# Nanobody substitutions against cytochrome c

The target is cytochrome c from Gammaproteobacteria: MSDKALILMLFTLISTATPNSYAAPHSLPDSLGLQVYQQNCSVCHGQNAEGAENWKIQNGYGELPAPPHNEEGHTWRHSDNMLQRMIKQGWRDPFNKTKRLTMPAFENALNPKEIDAVIAYMKTFWSPVQVDYQKKENLRR

The starting nanobody, numbered sequentially along its chain: QLQLVESGGGLVQAGGSMRLSCAASRNIDDFLMGWHRQAPGKQRELVAKIDDDVTTYADSVKGRFTISRDNTKNTVYLQMNSLKVEDTAVYYCAAYDLADFELYWGQGTQVTVSS

Predicted structure:
Amino acid sequence: MSDKALILMLFTLISTATPNSYAAPHSLPDSLGLQVYQQNCSVCHGQNAEGAENWKIQNGYGELPAPPHNEEGHTWRHSDNMLQRMIKQGWRDPFNKTKRLTMPAFENALNPKEIDAVIAYMKTFWSPVQVDYQKKENLRR
Amino acid sequence: QLQLVESGGGLVQAGGSMRLSCAASRNIDDFLMGWHRQAPGKQRELVAKIDDDVTTYADSVKGRFTISRDNTKNTVYLQMNSLKVEDTAVYYCAAYDLADFELYWGQGTQVTVSS
Repeated sequence: MSDKALILMLFTLISTATPNSYAAPHSLPDSLGLQVYQQNCSVCHGQNAEGAENWKIQNGYGELPAPPHNEEGHTWRHSDNMLQRMIKQGWRDPFNKTKRLTMPAFENALNPKEIDAVIAYMKTFWSPVQVDYQKKENLRR
Repeated sequence: QLQLVESGGGLVQAGGSMRLSCAASRNIDDFLMGWHRQAPGKQRELVAKIDDDVTTYADSVKGRFTISRDNTKNTVYLQMNSLKVEDTAVYYCAAYDLADFELYWGQGTQVTVSS
């Protein structure tokens, strides 16, 4: 085999990680937000923030499964304040007759720095238009 | 504060259709919107809710009722088809503000389905 064929194979392996493929930085090795997300959130919300299967289909209690936190969901419509509250206190659908949390509270498991980091990590999934929308929500009351 | 005003109620024959409207006094983009109803002698029950484009329904109305929203008009609708006498109730618009965590109610509109 020629040195050119070996170079092409090595270059081909490098080329599978093209710069265009890295325009979506969903996995940063040392990111606190990534670590918090994988350890606490991904079991319900998916490894790539894609949500539970059939997340738009209600269960027998009238509740929805865990939604996406990527661009396909609606997390990007909520202010940082709302997202912090939902992570700290958990979520119960205010229209549902059940009183149970459908998302657990994390205020005793995550400190404020970790909560802020995972919110910043979720933002890396959003389109520029969605990021801009969310910035405007942070300026509203 | 958010004000909600329902309209479109009235008398309708069984098997008929009716559309309720709920006009909000301001932008509802970041609200979970819903319709509830209370029949005589019964507790108020959720009929339908909408969060962004995701809708859910009570089993008793699924396939007959459709909730929708027009955020440019700050309005939520309930299209009611194939109406039954047991759909007779006061219908209330509800809004949950995802920004301030407050729940708001309209004053209600009467729907009466005659046999």

All structures and outcomes here come from computed predictions, not from measurements.

## Trial 1: G34W and V54Q

Problem: Binder G34 in CDR1 grazes target F95, and V54 in CDR2 rests against target W55, K56 and L64. Do G34W and V54Q give better predicted affinity than the start, our first reference?

Solution: No, far poorer predicted affinity. The variant has no reliable placement. Crowding at 34 or polarity at 54 could be responsible, but neither is tested alone.

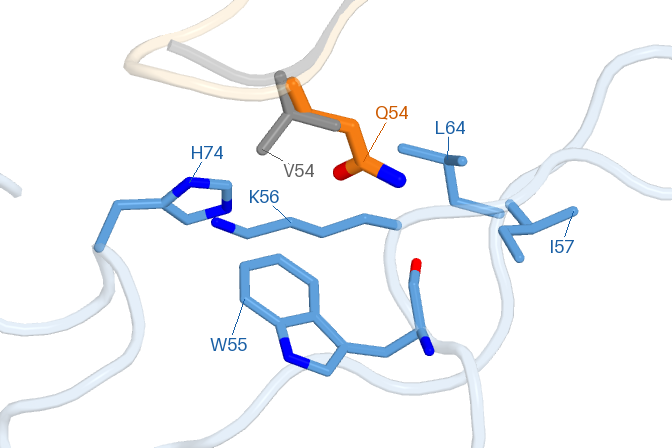
V54Q, overlaid on the earlier pose near target W55, K56 and L64, with the old side chain gray, the new orange and target residues blue. These views use one predicted model apiece and draw its polar contacts as dashes; a bond that most other predictions lack is treated as absent in the text.

## Trial 2: Y57V and A99I

Problem: Binder Y57 in CDR2 makes a backbone hydrogen bond to target Q58, and A99 in CDR3 brushes target R141. Could Y57V with A99I tighten the predicted hold?

Solution: No, the modelled hold is looser. I99 meets target M82 and R141, and hydrogen bonds appear elsewhere, but V57 has no lasting contact. That loss may outweigh the gains.

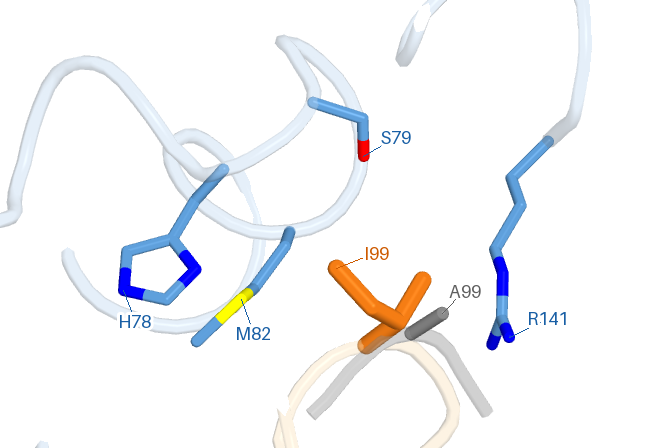
A99I with target H78, S79, M82 and R141.

## Trial 3: D53W

Problem: Binder D53 in CDR2 forms a salt bridge with target K56. Would you regret ordering D53W?

Solution: Probably; predicted binding gets worse. The pose becomes uncertain, plausibly because bulky, neutral tryptophan cannot replace the charge pair.

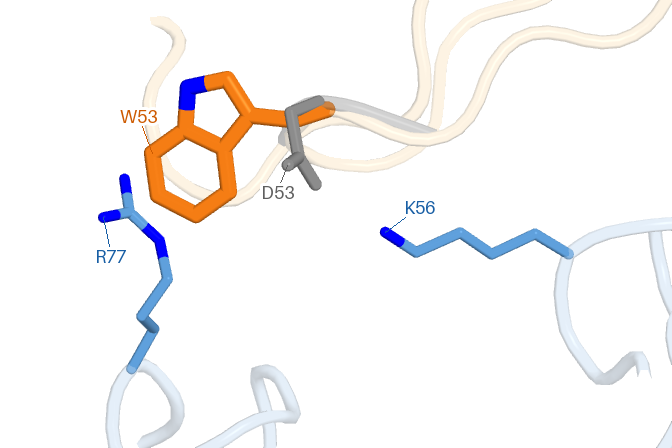
D53W with target K56 and R77.

## Trial 4: D52V

Problem: Binder D52 in CDR2 lies against target R77 and forms a salt bridge with it. Does D52V give better predicted affinity than the reference?

Solution: Yes, better predicted affinity, and this variant becomes the reference. V52 rests against target H74 and R77. Nonpolar contact with the histidine ring and arginine stem appears worth more here than the salt bridge.

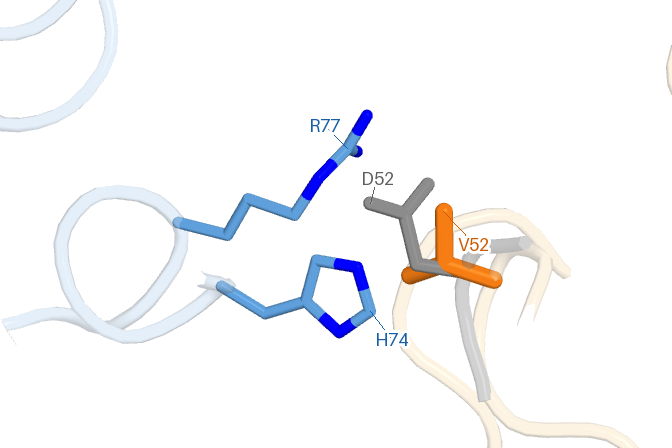
D52V with target H74 and R77.

## Trial 5: K49R

Problem: Binder K49 in CDR2 forms a salt bridge with target D93 and leans on target F95. Could K49R tighten the predicted hold?

Solution: No, the computed hold is far looser, with no dependable pose. The charge is retained, so arginine's larger, flat tip may simply not fit.

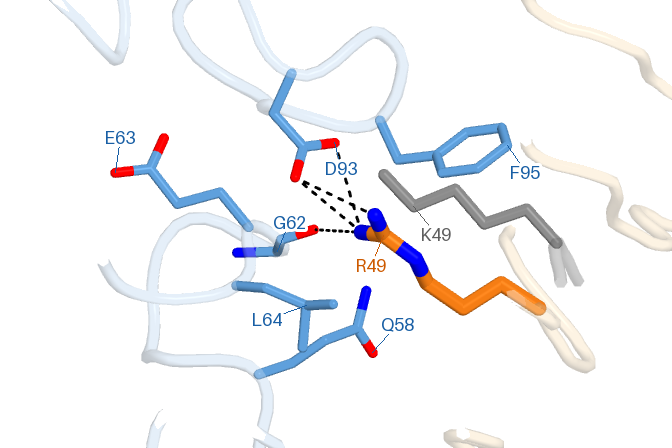
K49R with target L64, D93 and F95.

## Trial 6: D53W alongside V52

Problem: In the reference carrying V52, binder D53 pairs with target K56 and also hydrogen-bonds to target H74. Would you regret ordering D53W here?

Solution: Probably; predicted binding gets much worse, and the placement is unreliable. Tryptophan likely forfeits both polar interactions.

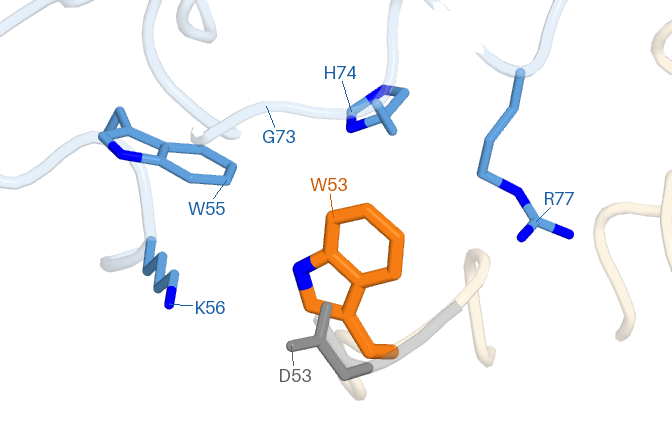
D53W with target W55, K56, H74 and R77.

## Trial 7: Y57L

Problem: Binder Y57 bonds to target Q58 through its backbone. Does Y57L improve predicted affinity over the reference?

Solution: No, predicted affinity is far poorer, and no clear pose emerges. A backbone bond alone does not explain this. Since the valine variant also loses, the tyrosine ring may support the local binder shape.

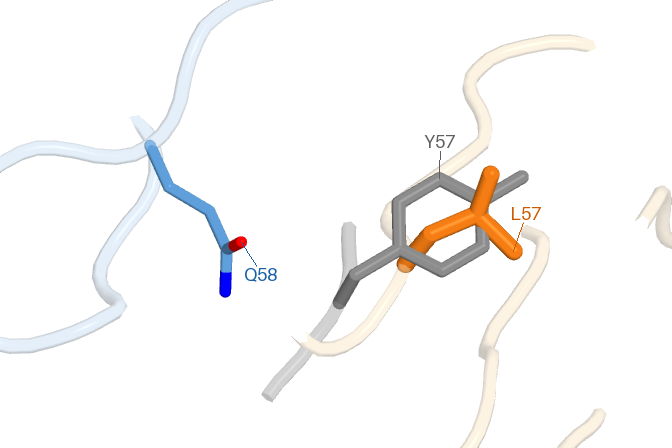
Y57L with target Q58.

## Trial 8: D30N and F101W

Problem: Binder D30 in CDR1 sits near target E137, which is also negative, and F101 in CDR3 lies against target R85. Could D30N with F101W tighten the predicted hold?

Solution: Yes, the modelled hold is tighter, and both substitutions join the reference. N30 hydrogen-bonds to the backbone of target R77, while W101 keeps the R85 contact. Relief of repulsion, a broader ring against arginine, or both may help.

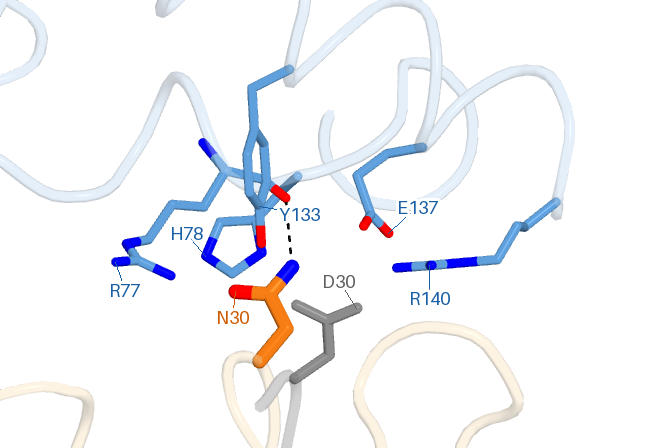
D30N with target R77, H78, Y133 and E137.

## Trial 9: D53G

Problem: Binder D53 still engages target K56 and H74. Would you regret ordering D53G?

Solution: Probably; predicted binding falls sharply. G53 makes no persistent contact, although binder A99 gains a backbone hydrogen bond to target R85. With both tiny and bulky replacements losing, aspartate's polar interactions seem to be what matters.

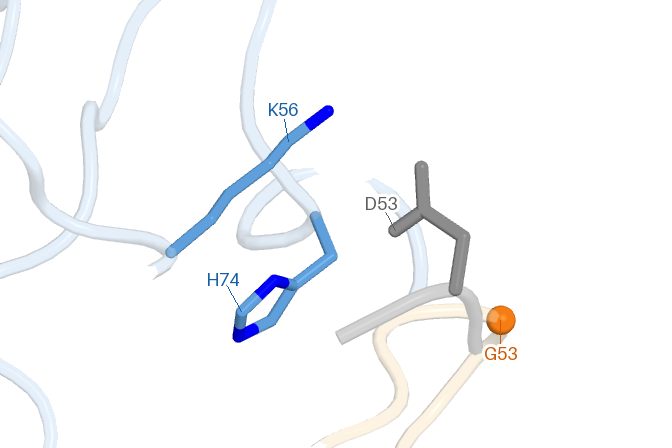
D53G with target K56 and H74.

## Trial 10: M33T

Problem: Binder M33 in CDR1 only skims target F95. Does M33T give better predicted affinity than the reference?

Solution: No, predicted affinity is about equal, so M33 stays. Threonine's contact is just as marginal, suggesting that neither side chain contributes much.

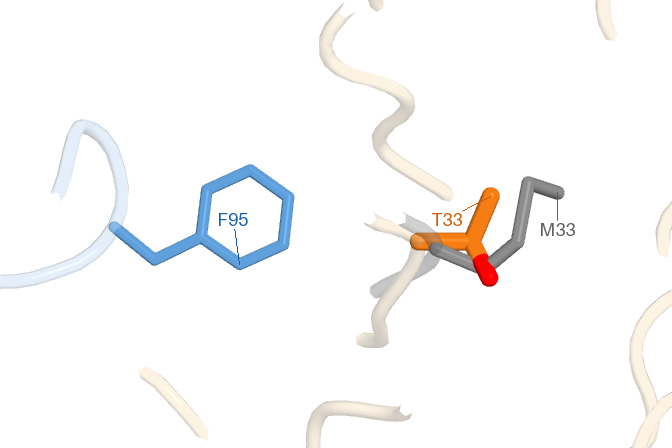
M33T with target F95.

## Trial 11: A99D

Problem: Binder A99 now rests against target R141. Could A99D tighten the predicted hold?

Solution: Yes, a tighter hold is predicted, and D99 enters the reference. It forms a salt bridge with target R141, hydrogen-bonds to S79 and touches M82. Binder N30 and W101 also gain contact with target H78 and Q89, respectively. These gains apparently outweigh placing an acid near target E137.

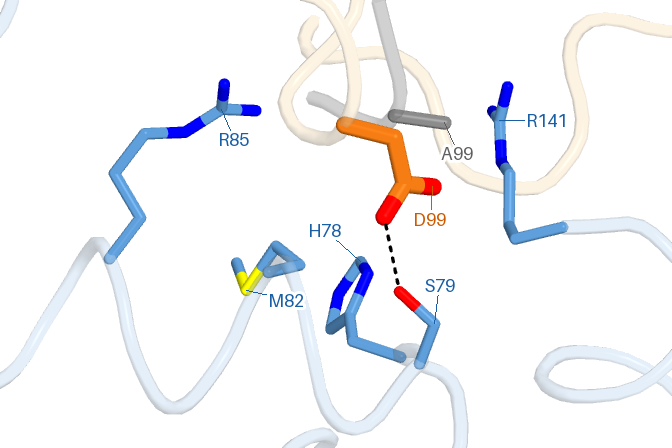
A99D with target S79, M82 and R141.

## Trial 12: K49F

Problem: Binder K49 retains its contacts with target D93 and F95. Would you regret ordering K49F?

Solution: Probably; predicted binding worsens. F49 meets target W91, P94 and F95, but the salt bridge goes, the pose shifts, and binder L32 and H36 lose their packing against F95. Taken with K49R, this suggests that lysine's charge and shape both count.

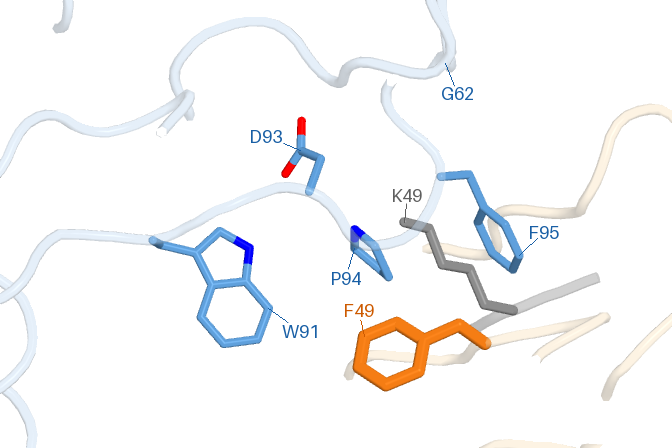
K49F with target W91, D93, P94 and F95.

## Trial 13: A94I

Problem: Binder A94, at the base of CDR3, sits against target F95. Does A94I give better predicted affinity than the reference?

Solution: No, poorer predicted affinity. I94 makes no stable target contact, and other contacts rearrange, with binder L32 losing target F95 and binder N30 losing target H78 and Y133. Isoleucine may take up room that F95 needs.

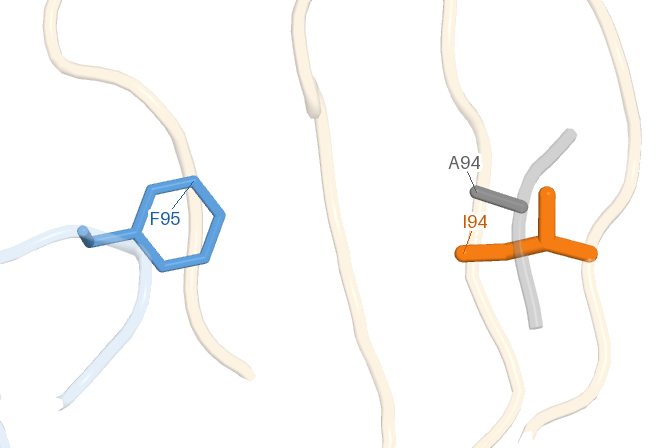
A94I with target F95.

## Trial 14: A94T

Problem: Could A94T, a smaller change where binder A94 meets target F95, tighten the predicted hold?

Solution: No, the computed hold is looser. T94 still touches F95, so the contacts do not explain the loss. Both replacements are larger than alanine and branch near the backbone, which may suit this spot poorly.

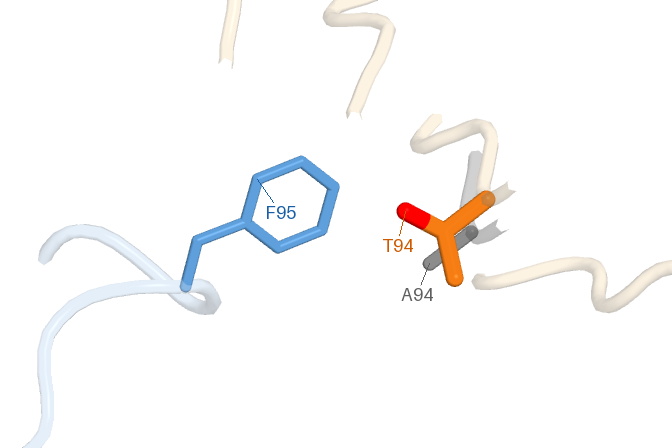
A94T with target F95.

## Trial 15: Y96L

Problem: Binder Y96 in CDR3 lies across target W91, P94 and F95. Would you regret ordering Y96L?

Solution: Probably; predicted binding is far worse, with no trustworthy pose. Leucine likely lacks the broad, flat face that suits these rings.

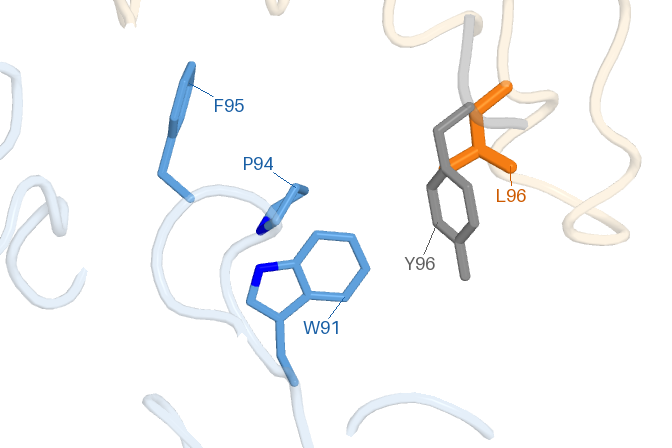
Y96L with target W91, P94 and F95.

## The design with D30N, D52V, A99D and F101W

The best design comes from trial 11 and is predicted to bind far better than the start: QLQLVESGGGLVQAGGSMRLSCAASRNIDNFLMGWHRQAPGKQRELVAKIDVDVTTYADSVKGRFTISRDNTKNTVYLQMNSLKVEDTAVYYCAAYDLDDWELYWGQGTQVTVSS

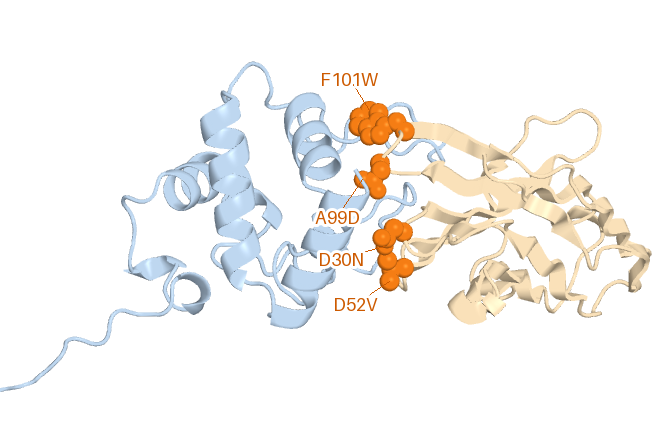
The final complex, with the target pale blue, the binder pale orange and side chains that differ from the start as orange spheres.

## What this target wants

The predictions favor a snug seat for target F95, built from binder L32, H36, L46, K49, A94, Y96 and L103. Within it, they prefer lysine at 49 to pair with target D93, a small alanine at 94 and an aromatic ring at 96.

They also favor acids at binder positions 53 and 99, facing target K56 and R141, but nonpolar valine at 52 against target H74 and R77. Neutral asparagine at binder position 30 and tryptophan at 101 are supported only as a pair.

On the binder, the changes predicted to be worth avoiding are replacing K49 or D53, enlarging A94, trading Y57 or Y96 for aliphatic side chains, and combining G34W with V54Q.